Researcher: A tryptophan sits on one strand of this site, among several tyrosines and beside a short helix. The target is immunity protein 50 of a polymorphic toxin system, from Nonlabens, possibly just one domain of it.

Target sequence: MNEEIYISDSFGDFNVVVEGDEHSLWAYVFENVNEEYQILCDGFICSRGLTVQSNEDVKTYIEKGSQPPLMEEYASTVAIQENLSPTDISISINMVEIVVEVKSVPFLKIDFEHLKPYSKAVSKDGPYGFAWREEI

Starting binder, a helical minibinder of 82 residues: SSIDEILDELEEALEKLMREVKQRGFDPEIIKYFEKQFSEVEEAMKKIKSGGGKSSKEDILKVARKLRRLEKLIELLLLLKQ

Folding the sequences together gives this model.
Amino acid sequence: MNEEIYISDSFGDFNVVVEGDEHSLWAYVFENVNEEYQILCDGFICSRGLTVQSNEDVKTYIEKGSQPPLMEEYASTVAIQENLSPTDISISINMVEIVVEVKSVPFLKIDFEHLKPYSKAVSKDGPYGFAWREEI
Amino acid sequence: SSIDEILDELEEALEKLMREVKQRGFDPEIIKYFEKQFSEVEEAMKKIKSGGGKSSKEDILKVARKLRRLEKLIELLLLLKQ
């Protein structure tokens, strides 16, 4: 069982939450205006232990009552980050972008101008966001 | 805006997802999963409305995040049906 992960940070009217489920780590960006919160963007940070290969595997997890893990088709070579704890995760926010680090390595970048999530754990663009290129 | 207005917006979002799941022809076990998740969201929102007070802010954000995960899971499943 993976350790509970919940981390939040704020910059101006924006709040960023990093939260894990059983298999995955996600970031959420909220705009906090007059106690009204709207999710502006969410991003996939990494897998916490495994990937799945097929639609049948996805269905198997759902039938067990679980969110499915990252599909291998979209996984990069560094997608799996085992034994994560809250102290492994850091959030950096400025006027231009949000960066989430895993074990001191940048894993997710969301720029405020386009609200696109770029993830080091993602090998190609798709349902988990955009693949991070080294020079972006 | 009040907590009640925020909860009404979340209820509307939940209702849209419920209609989408019913309309998309998913397998019965998939539908069962979503119905359980939707019921948990409804229960969470009722507790926020009746409990009131200080905890509502983080509880509201937690509901919003759960709805987002469910929305994205529906999108993934629709992609996989192709």

Modeller: The structures, and every gain, loss or neutral effect, are computational estimates rather than measurements. Each candidate carries substitutions in the binder and is compared with the reference, the best design so far.

Researcher: Binder Glu58, on helix 3, hydrogen-bonds to and rests against target Tyr6. How would E58D change engagement with the target?

Modeller: Predicted engagement is about unchanged, so the reference stays. The shorter aspartate makes no lasting target contact, which suggests the link to Tyr6 contributes little.

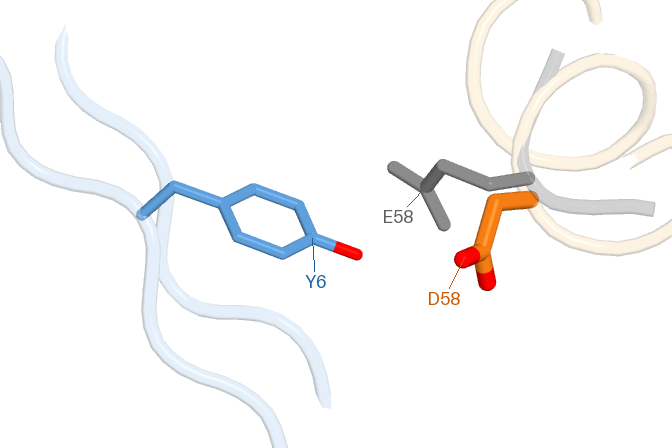
E58D beside target Tyr6, with the old side chain in gray, the new in orange and the target in blue. Each close-up shows one of several predicted models, with close polar atoms joined by dashes; the text counts only contacts that most of the models share.

Researcher: Binder Ile6 grazes target Glu35, Leu61 lies against target Phe30 and Tyr37, and Leu70 brushes target Gln67. Would I6E/L61E/L70P be a stronger or a weaker candidate?

Modeller: Much weaker, the predictions say. Glu6 meets target Tyr37, Glu61 adds hydrogen bonds to target Asn15 and Tyr37, and Pro70 has no steady partner. The binder shifts, losing its Asp27 salt bridge to target Lys59. A proline within helix 3 or a charge against aromatic rings could be responsible, but the effects cannot be separated.

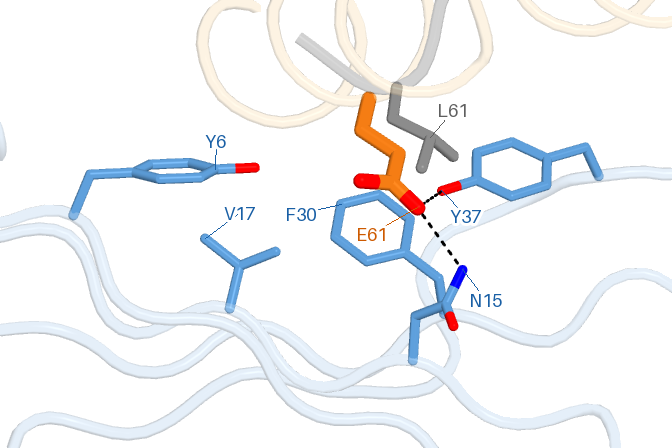
L61E with target Tyr6, Asn15, Val17, Phe30 and Tyr37.

Researcher: Binder Glu29, on helix 2, leans on target Glu63. How would E29N change the interaction?

Modeller: It is expected to weaken it. Asparagine still touches Glu63, and removing a negative charge beside another might seem helpful, so the contacts don't explain the loss.

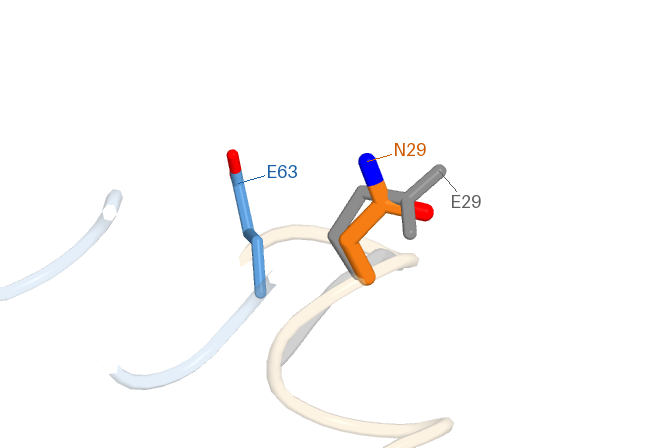
E29N next to target Glu63.

Researcher: Binder Arg65 lies across target Val17, Tyr28 and Phe30 and forms a salt bridge with target Glu19. What would R65Y do to engagement?

Modeller: It weakens predicted engagement severely, leaving no reliable bound arrangement to inspect. Arginine offers a flexible stem for the hydrophobic strand surface and a positive tip for Glu19. A rigid, neutral tyrosine presumably cannot do both jobs.

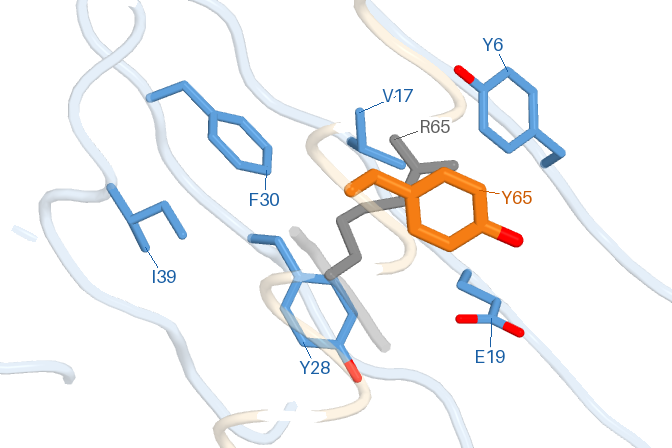
R65Y with target Tyr6, Val17, Glu19, Tyr28, Phe30 and Ile39.

Researcher: Binder Glu29 touches target Glu63, Lys57 touches target Tyr37, and Leu61 covers that ring and target Phe30. Is E29K/K57E/L61F stronger or weaker?

Modeller: Weaker, as modelled. All three keep their partners, and Glu57 adds a hydrogen bond to target Tyr37. Those contacts don't account for the decline, and neither the charge reversals nor the larger ring can be singled out.

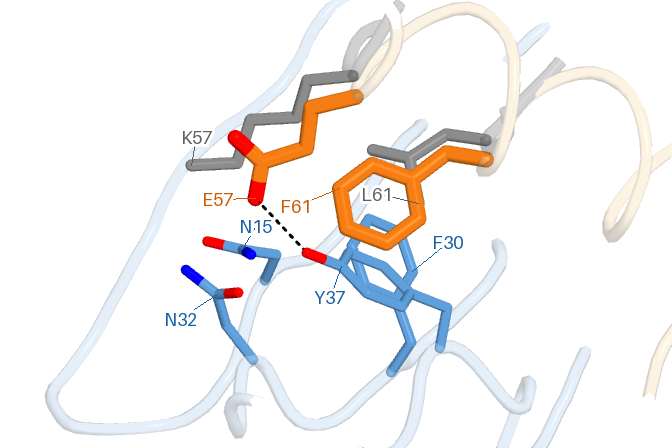
L61F and K57E with target Asn15, Phe30, Asn32 and Tyr37.

Researcher: Binder Asp27, in the loop before helix 2, forms a salt bridge with target Lys59. How would D27A affect the interaction?

Modeller: It would weaken it greatly, by prediction. Alanine has no steady target contact, so the lost charge pair is a likely cause. An aspartate just before a helix can also stabilize its first turn, which may matter too.

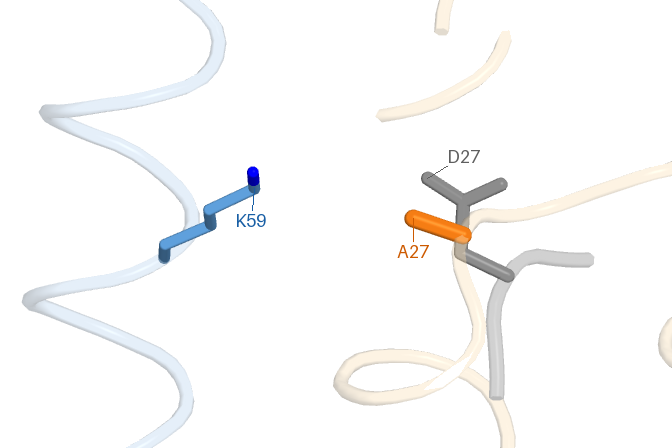
D27A and target Lys59.

Researcher: Binder Arg65 spans the strands and pairs with target Glu19. Arg68 pairs with target Asp42 beside Tyr28 and Ile39, while Leu77 touches target Ile62. How would R65I/R68Y/L77I change engagement?

Modeller: Computed engagement falls sharply. Ile65 retains only target Val17 and Tyr28, Tyr68 hydrogen-bonds to target Asp42, and Ile77 moves to target Val58. Both arginines' salt bridges disappear, although binder Arg69 picks up Glu19. This fits a need for Arg65, without isolating it.

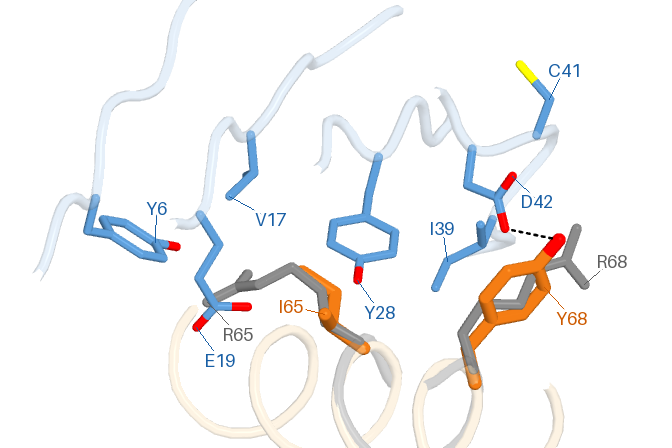
R65I and R68Y amid target Val17, Glu19, Tyr28, Ile39 and Asp42.

Researcher: Binder Ser1, at the chain's tip, only skims target Asn34 and Glu36. Would S1T be stronger or weaker?

Modeller: Neither; it seems equivalent in the predictions and is not kept. Threonine just grazes target Asn34 and Glu35, so its extra methyl probably has little to press against.

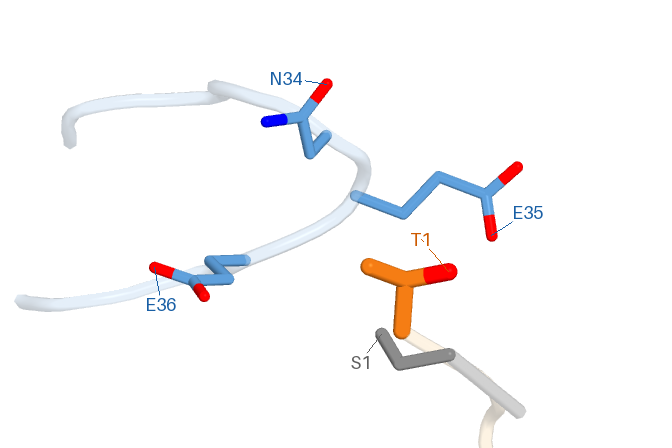
S1T near target Asn34, Glu35 and Glu36.

Researcher: Binder Leu73, on helix 3, sits against target Ile62 and Pro68. How would L73Y change the interaction?

Modeller: It is predicted to strengthen it, and this becomes the reference. Tyrosine keeps those partners, reaches target Val58, Tyr61, Ser66 and Pro69, and hydrogen-bonds to the target backbone at Tyr61, Ser66 and Gln67. The ring apparently fills the corner where the target's helix turns into a loop, while the hydroxyl satisfies backbone groups there. Elsewhere, binder Glu29 trades target Glu63 for a salt bridge with Lys59, and binder Tyr33 loses its hydrogen bond to target Gln67.

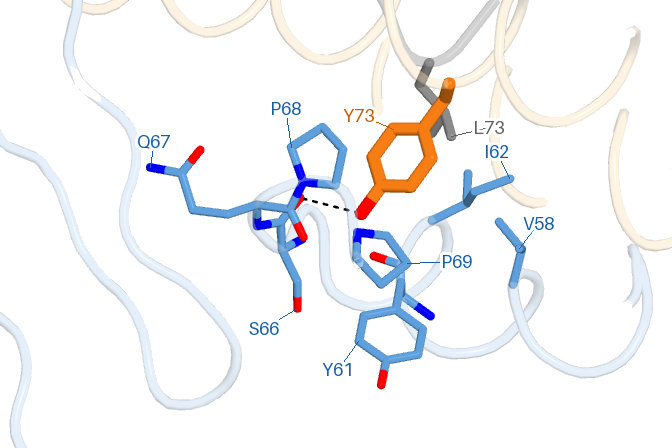
L73Y with target Val58, Tyr61, Ile62, Ser66, Gln67, Pro68 and Pro69.

Researcher: In this reference, binder Ala64 touches target Ile39. Arg69 pairs with target Glu19 and rests on Gln67 and Pro68, and Leu76 meets target Met71, Pro127 and Tyr128. What does A64M/R69T/L76I do to engagement?

Modeller: It strengthens modelled engagement, so all three join Tyr73 in the reference. Met64 reaches target Phe30 and Tyr37, Thr69 keeps Pro68 but gives up the salt bridge, and Ile76 retains leucine's partners. Methionine's flexible, nonpolar chain plausibly suits those aromatic rings, though the credit belongs to the set.

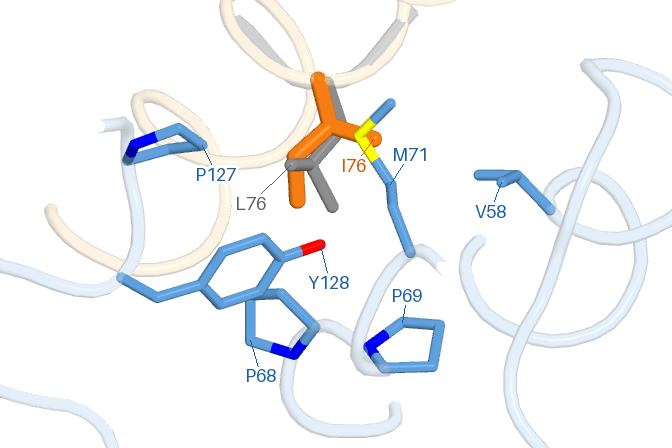
L76I with target Val58, Pro68, Pro69, Met71, Pro127 and Tyr128.

Researcher: Binder Ile60 touches target Tyr37, Arg65 still pairs with target Glu19 across the strands, and Leu80 nestles among target Gln53, Ser54, Asn55 and Met71. Would I60N/R65P/L80A be a stronger or a weaker candidate?

Modeller: Far weaker, according to the predictions. Asn60 stays on Tyr37, Pro65 keeps only target Tyr28 and Phe30, and Ala80 falls out of steady contact. Proline removes the salt bridge and probably distorts helix 3, but lost packing at the helix's end may contribute too.

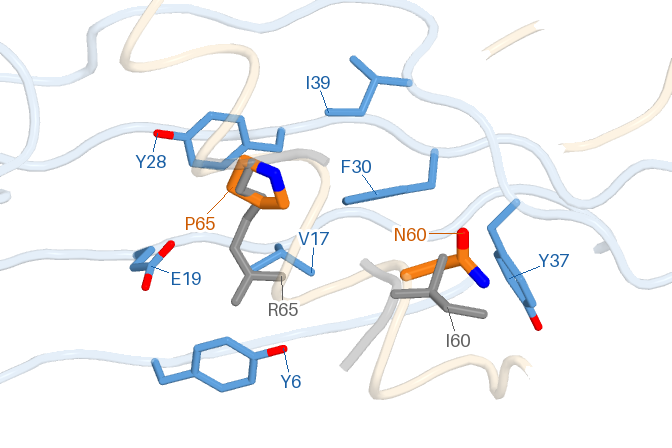
R65P and I60N with target Val17, Glu19, Tyr28, Phe30 and Tyr37.

Researcher: Binder Asp27 and Glu29 both pair with target Lys59, and Leu80 occupies the patch by target Met71. How would D27V/E29W/L80W alter the interaction?

Modeller: It is expected to weaken it markedly. Neither Val27 nor Trp29 holds a target contact, while Trp80 still meets target Ser54, Asn55 and Met71. Stripping Lys59 of its acidic partners is a plausible cause, in line with D27A, although the bulk of Trp80 could also count.

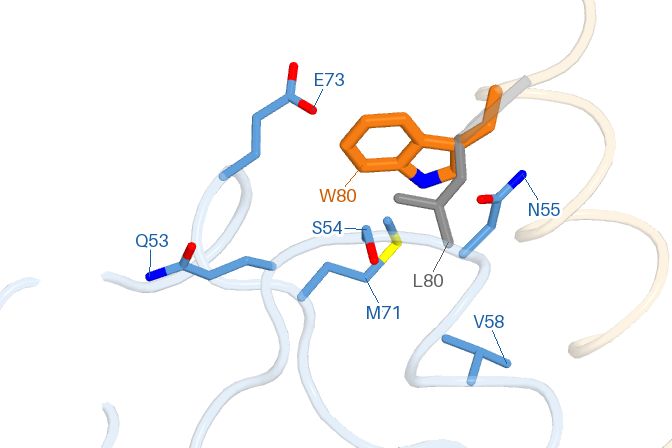
L80W with target Gln53, Ser54, Asn55, Val58, Met71 and Glu73.

Researcher: Binder Tyr33, on helix 2, lies along target Lys59, Ile62 and Glu63. How would Y33A change engagement?

Modeller: It leaves predicted engagement about level, and is not carried forward. Alanine still touches Ile62 and Glu63, so the ring seems dispensable. Binder Asp27 also loses its salt bridge here. Perhaps Glu29 now covers target Lys59 well enough, or the cost of D27A involved more than that bridge.

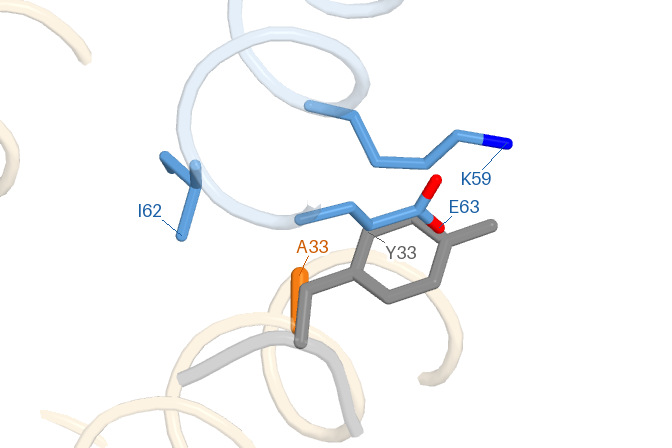
Y33A with target Lys59, Ile62 and Glu63.

Researcher: Binder Glu9, on helix 1, has no regular partner on the target. Is E9K stronger or weaker?

Modeller: Neither, as computed, and the reference stands. Lysine gains a salt bridge with target Glu36, but a charge pair at the rim probably earns little in competition with water.

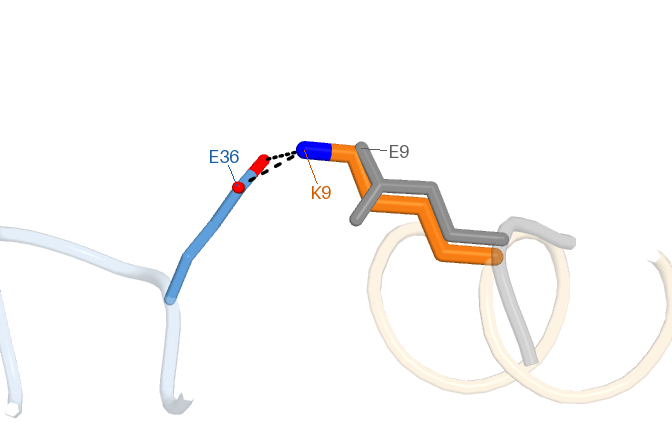
E9K and target Glu36.

Researcher: Binder Arg68 rests on target Ile39 and forms a salt bridge with target Asp42. How would R68H change the interaction?

Modeller: It likely wouldn't change the predicted interaction, so arginine stays. Histidine keeps both partners, with a hydrogen bond replacing the salt bridge. A polar partner may be enough here, possibly because binder Lys72 also pairs with Asp42 in the reference.

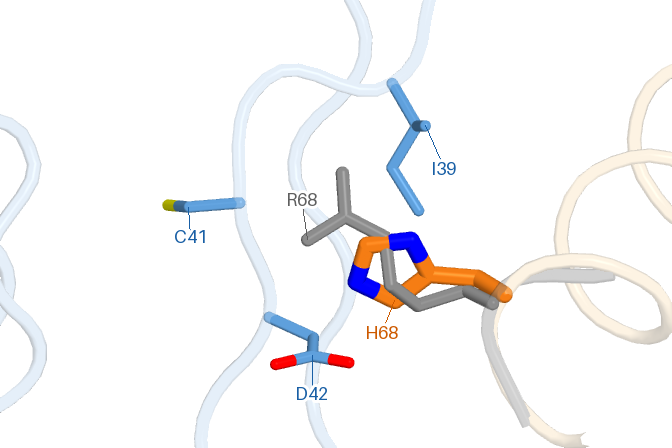
R68H with target Ile39, Cys41 and Asp42.

Researcher: Binder Phe34, on helix 2, touches target Ile62. What would F34Q do to engagement?

Modeller: Modelled engagement stays about the same, as does the reference. Glutamine also reaches Ile62, suggesting that this contact needs no aromatic ring.

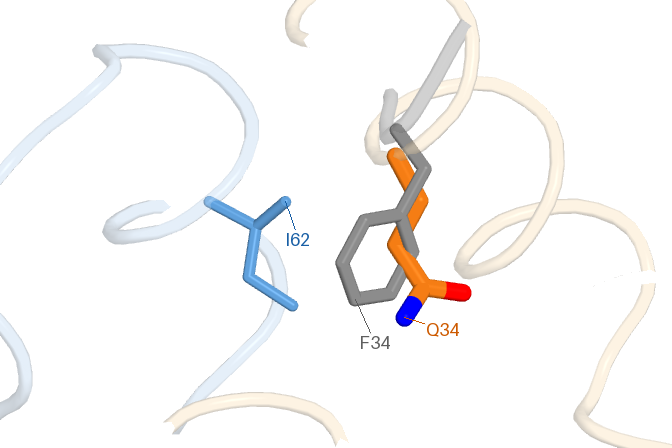
F34Q beside target Ile62.

Researcher: Binder Gln37 hydrogen-bonds to the backbone of target Ile62 and Glu63. Lys72 pairs with target Asp42, lies against Trp26 and Pro68, and bonds to the backbone of Pro127. Tyr73 fills the target's helix-loop corner. Would Q37G/K72Y/Y73W be stronger or weaker?

Modeller: Much weaker, by prediction, and the binder shifts position. Gly37 loses touch with the target. Tyr72 still packs but forfeits the salt bridge and backbone bond, while Trp73 keeps its bond to target Ser66 but not Gln67. Losing these polar links together may outweigh the added aromatic surface, and glycine may loosen helix 2, but no single cause is isolated.

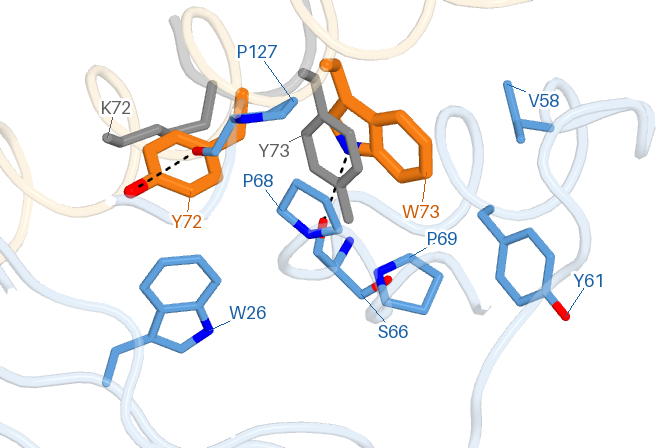
Y73W and K72Y with target Trp26, Tyr61, Ser66, Pro68 and Pro127.

Researcher: Which design comes out best overall?

Modeller: The one carrying A64M/R69T/L73Y/L76I. It is predicted to improve on the start, with a confidently modelled interface.

Final binder: SSIDEILDELEEALEKLMREVKQRGFDPEIIKYFEKQFSEVEEAMKKIKSGGGKSSKEDILKVMRKLRTLEKYIEILLLLKQ

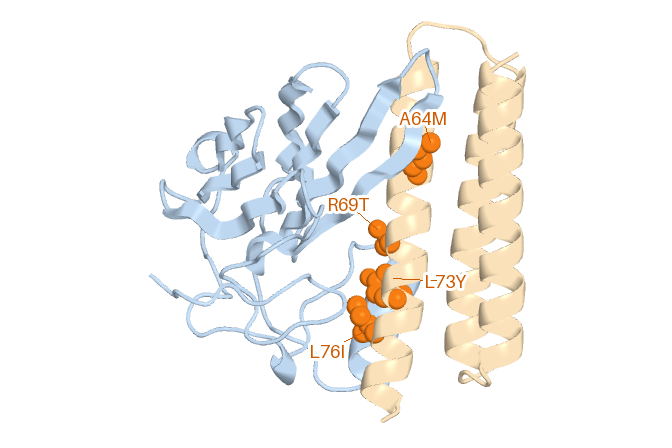
The final complex, with the target in pale blue, the binder in pale orange and side chains that differ from the start as orange spheres.

Researcher: What does this target want from a binder?

Modeller: The predictions favor an interface carried mainly by helix 3. The clearest preferences are tyrosine at binder position 73, packing by target Ile62 and Pro68 while bonding to the backbone, and arginine at 65, crossing the strands to target Glu19. An aspartate at binder position 27, supported by Glu29, suits target Lys59.

With evidence only from combined substitutions, they favor nonpolar binder residues at 61 and 64 over target Phe30 and Tyr37, and at 76 and 80 around target Met71. The same caution applies to binder Thr69, to Lys72 facing target Asp42, and to Gln37 bonding to the target's helix.

Binder positions 1, 9, 33, 34, 58 and 68 tolerate the changes tried, without predicted gain. The predictions argue against replacing Arg65 or removing the acids at 27 and 29, and less directly against prolines in helix 3 or trading several polar links for bulky rings.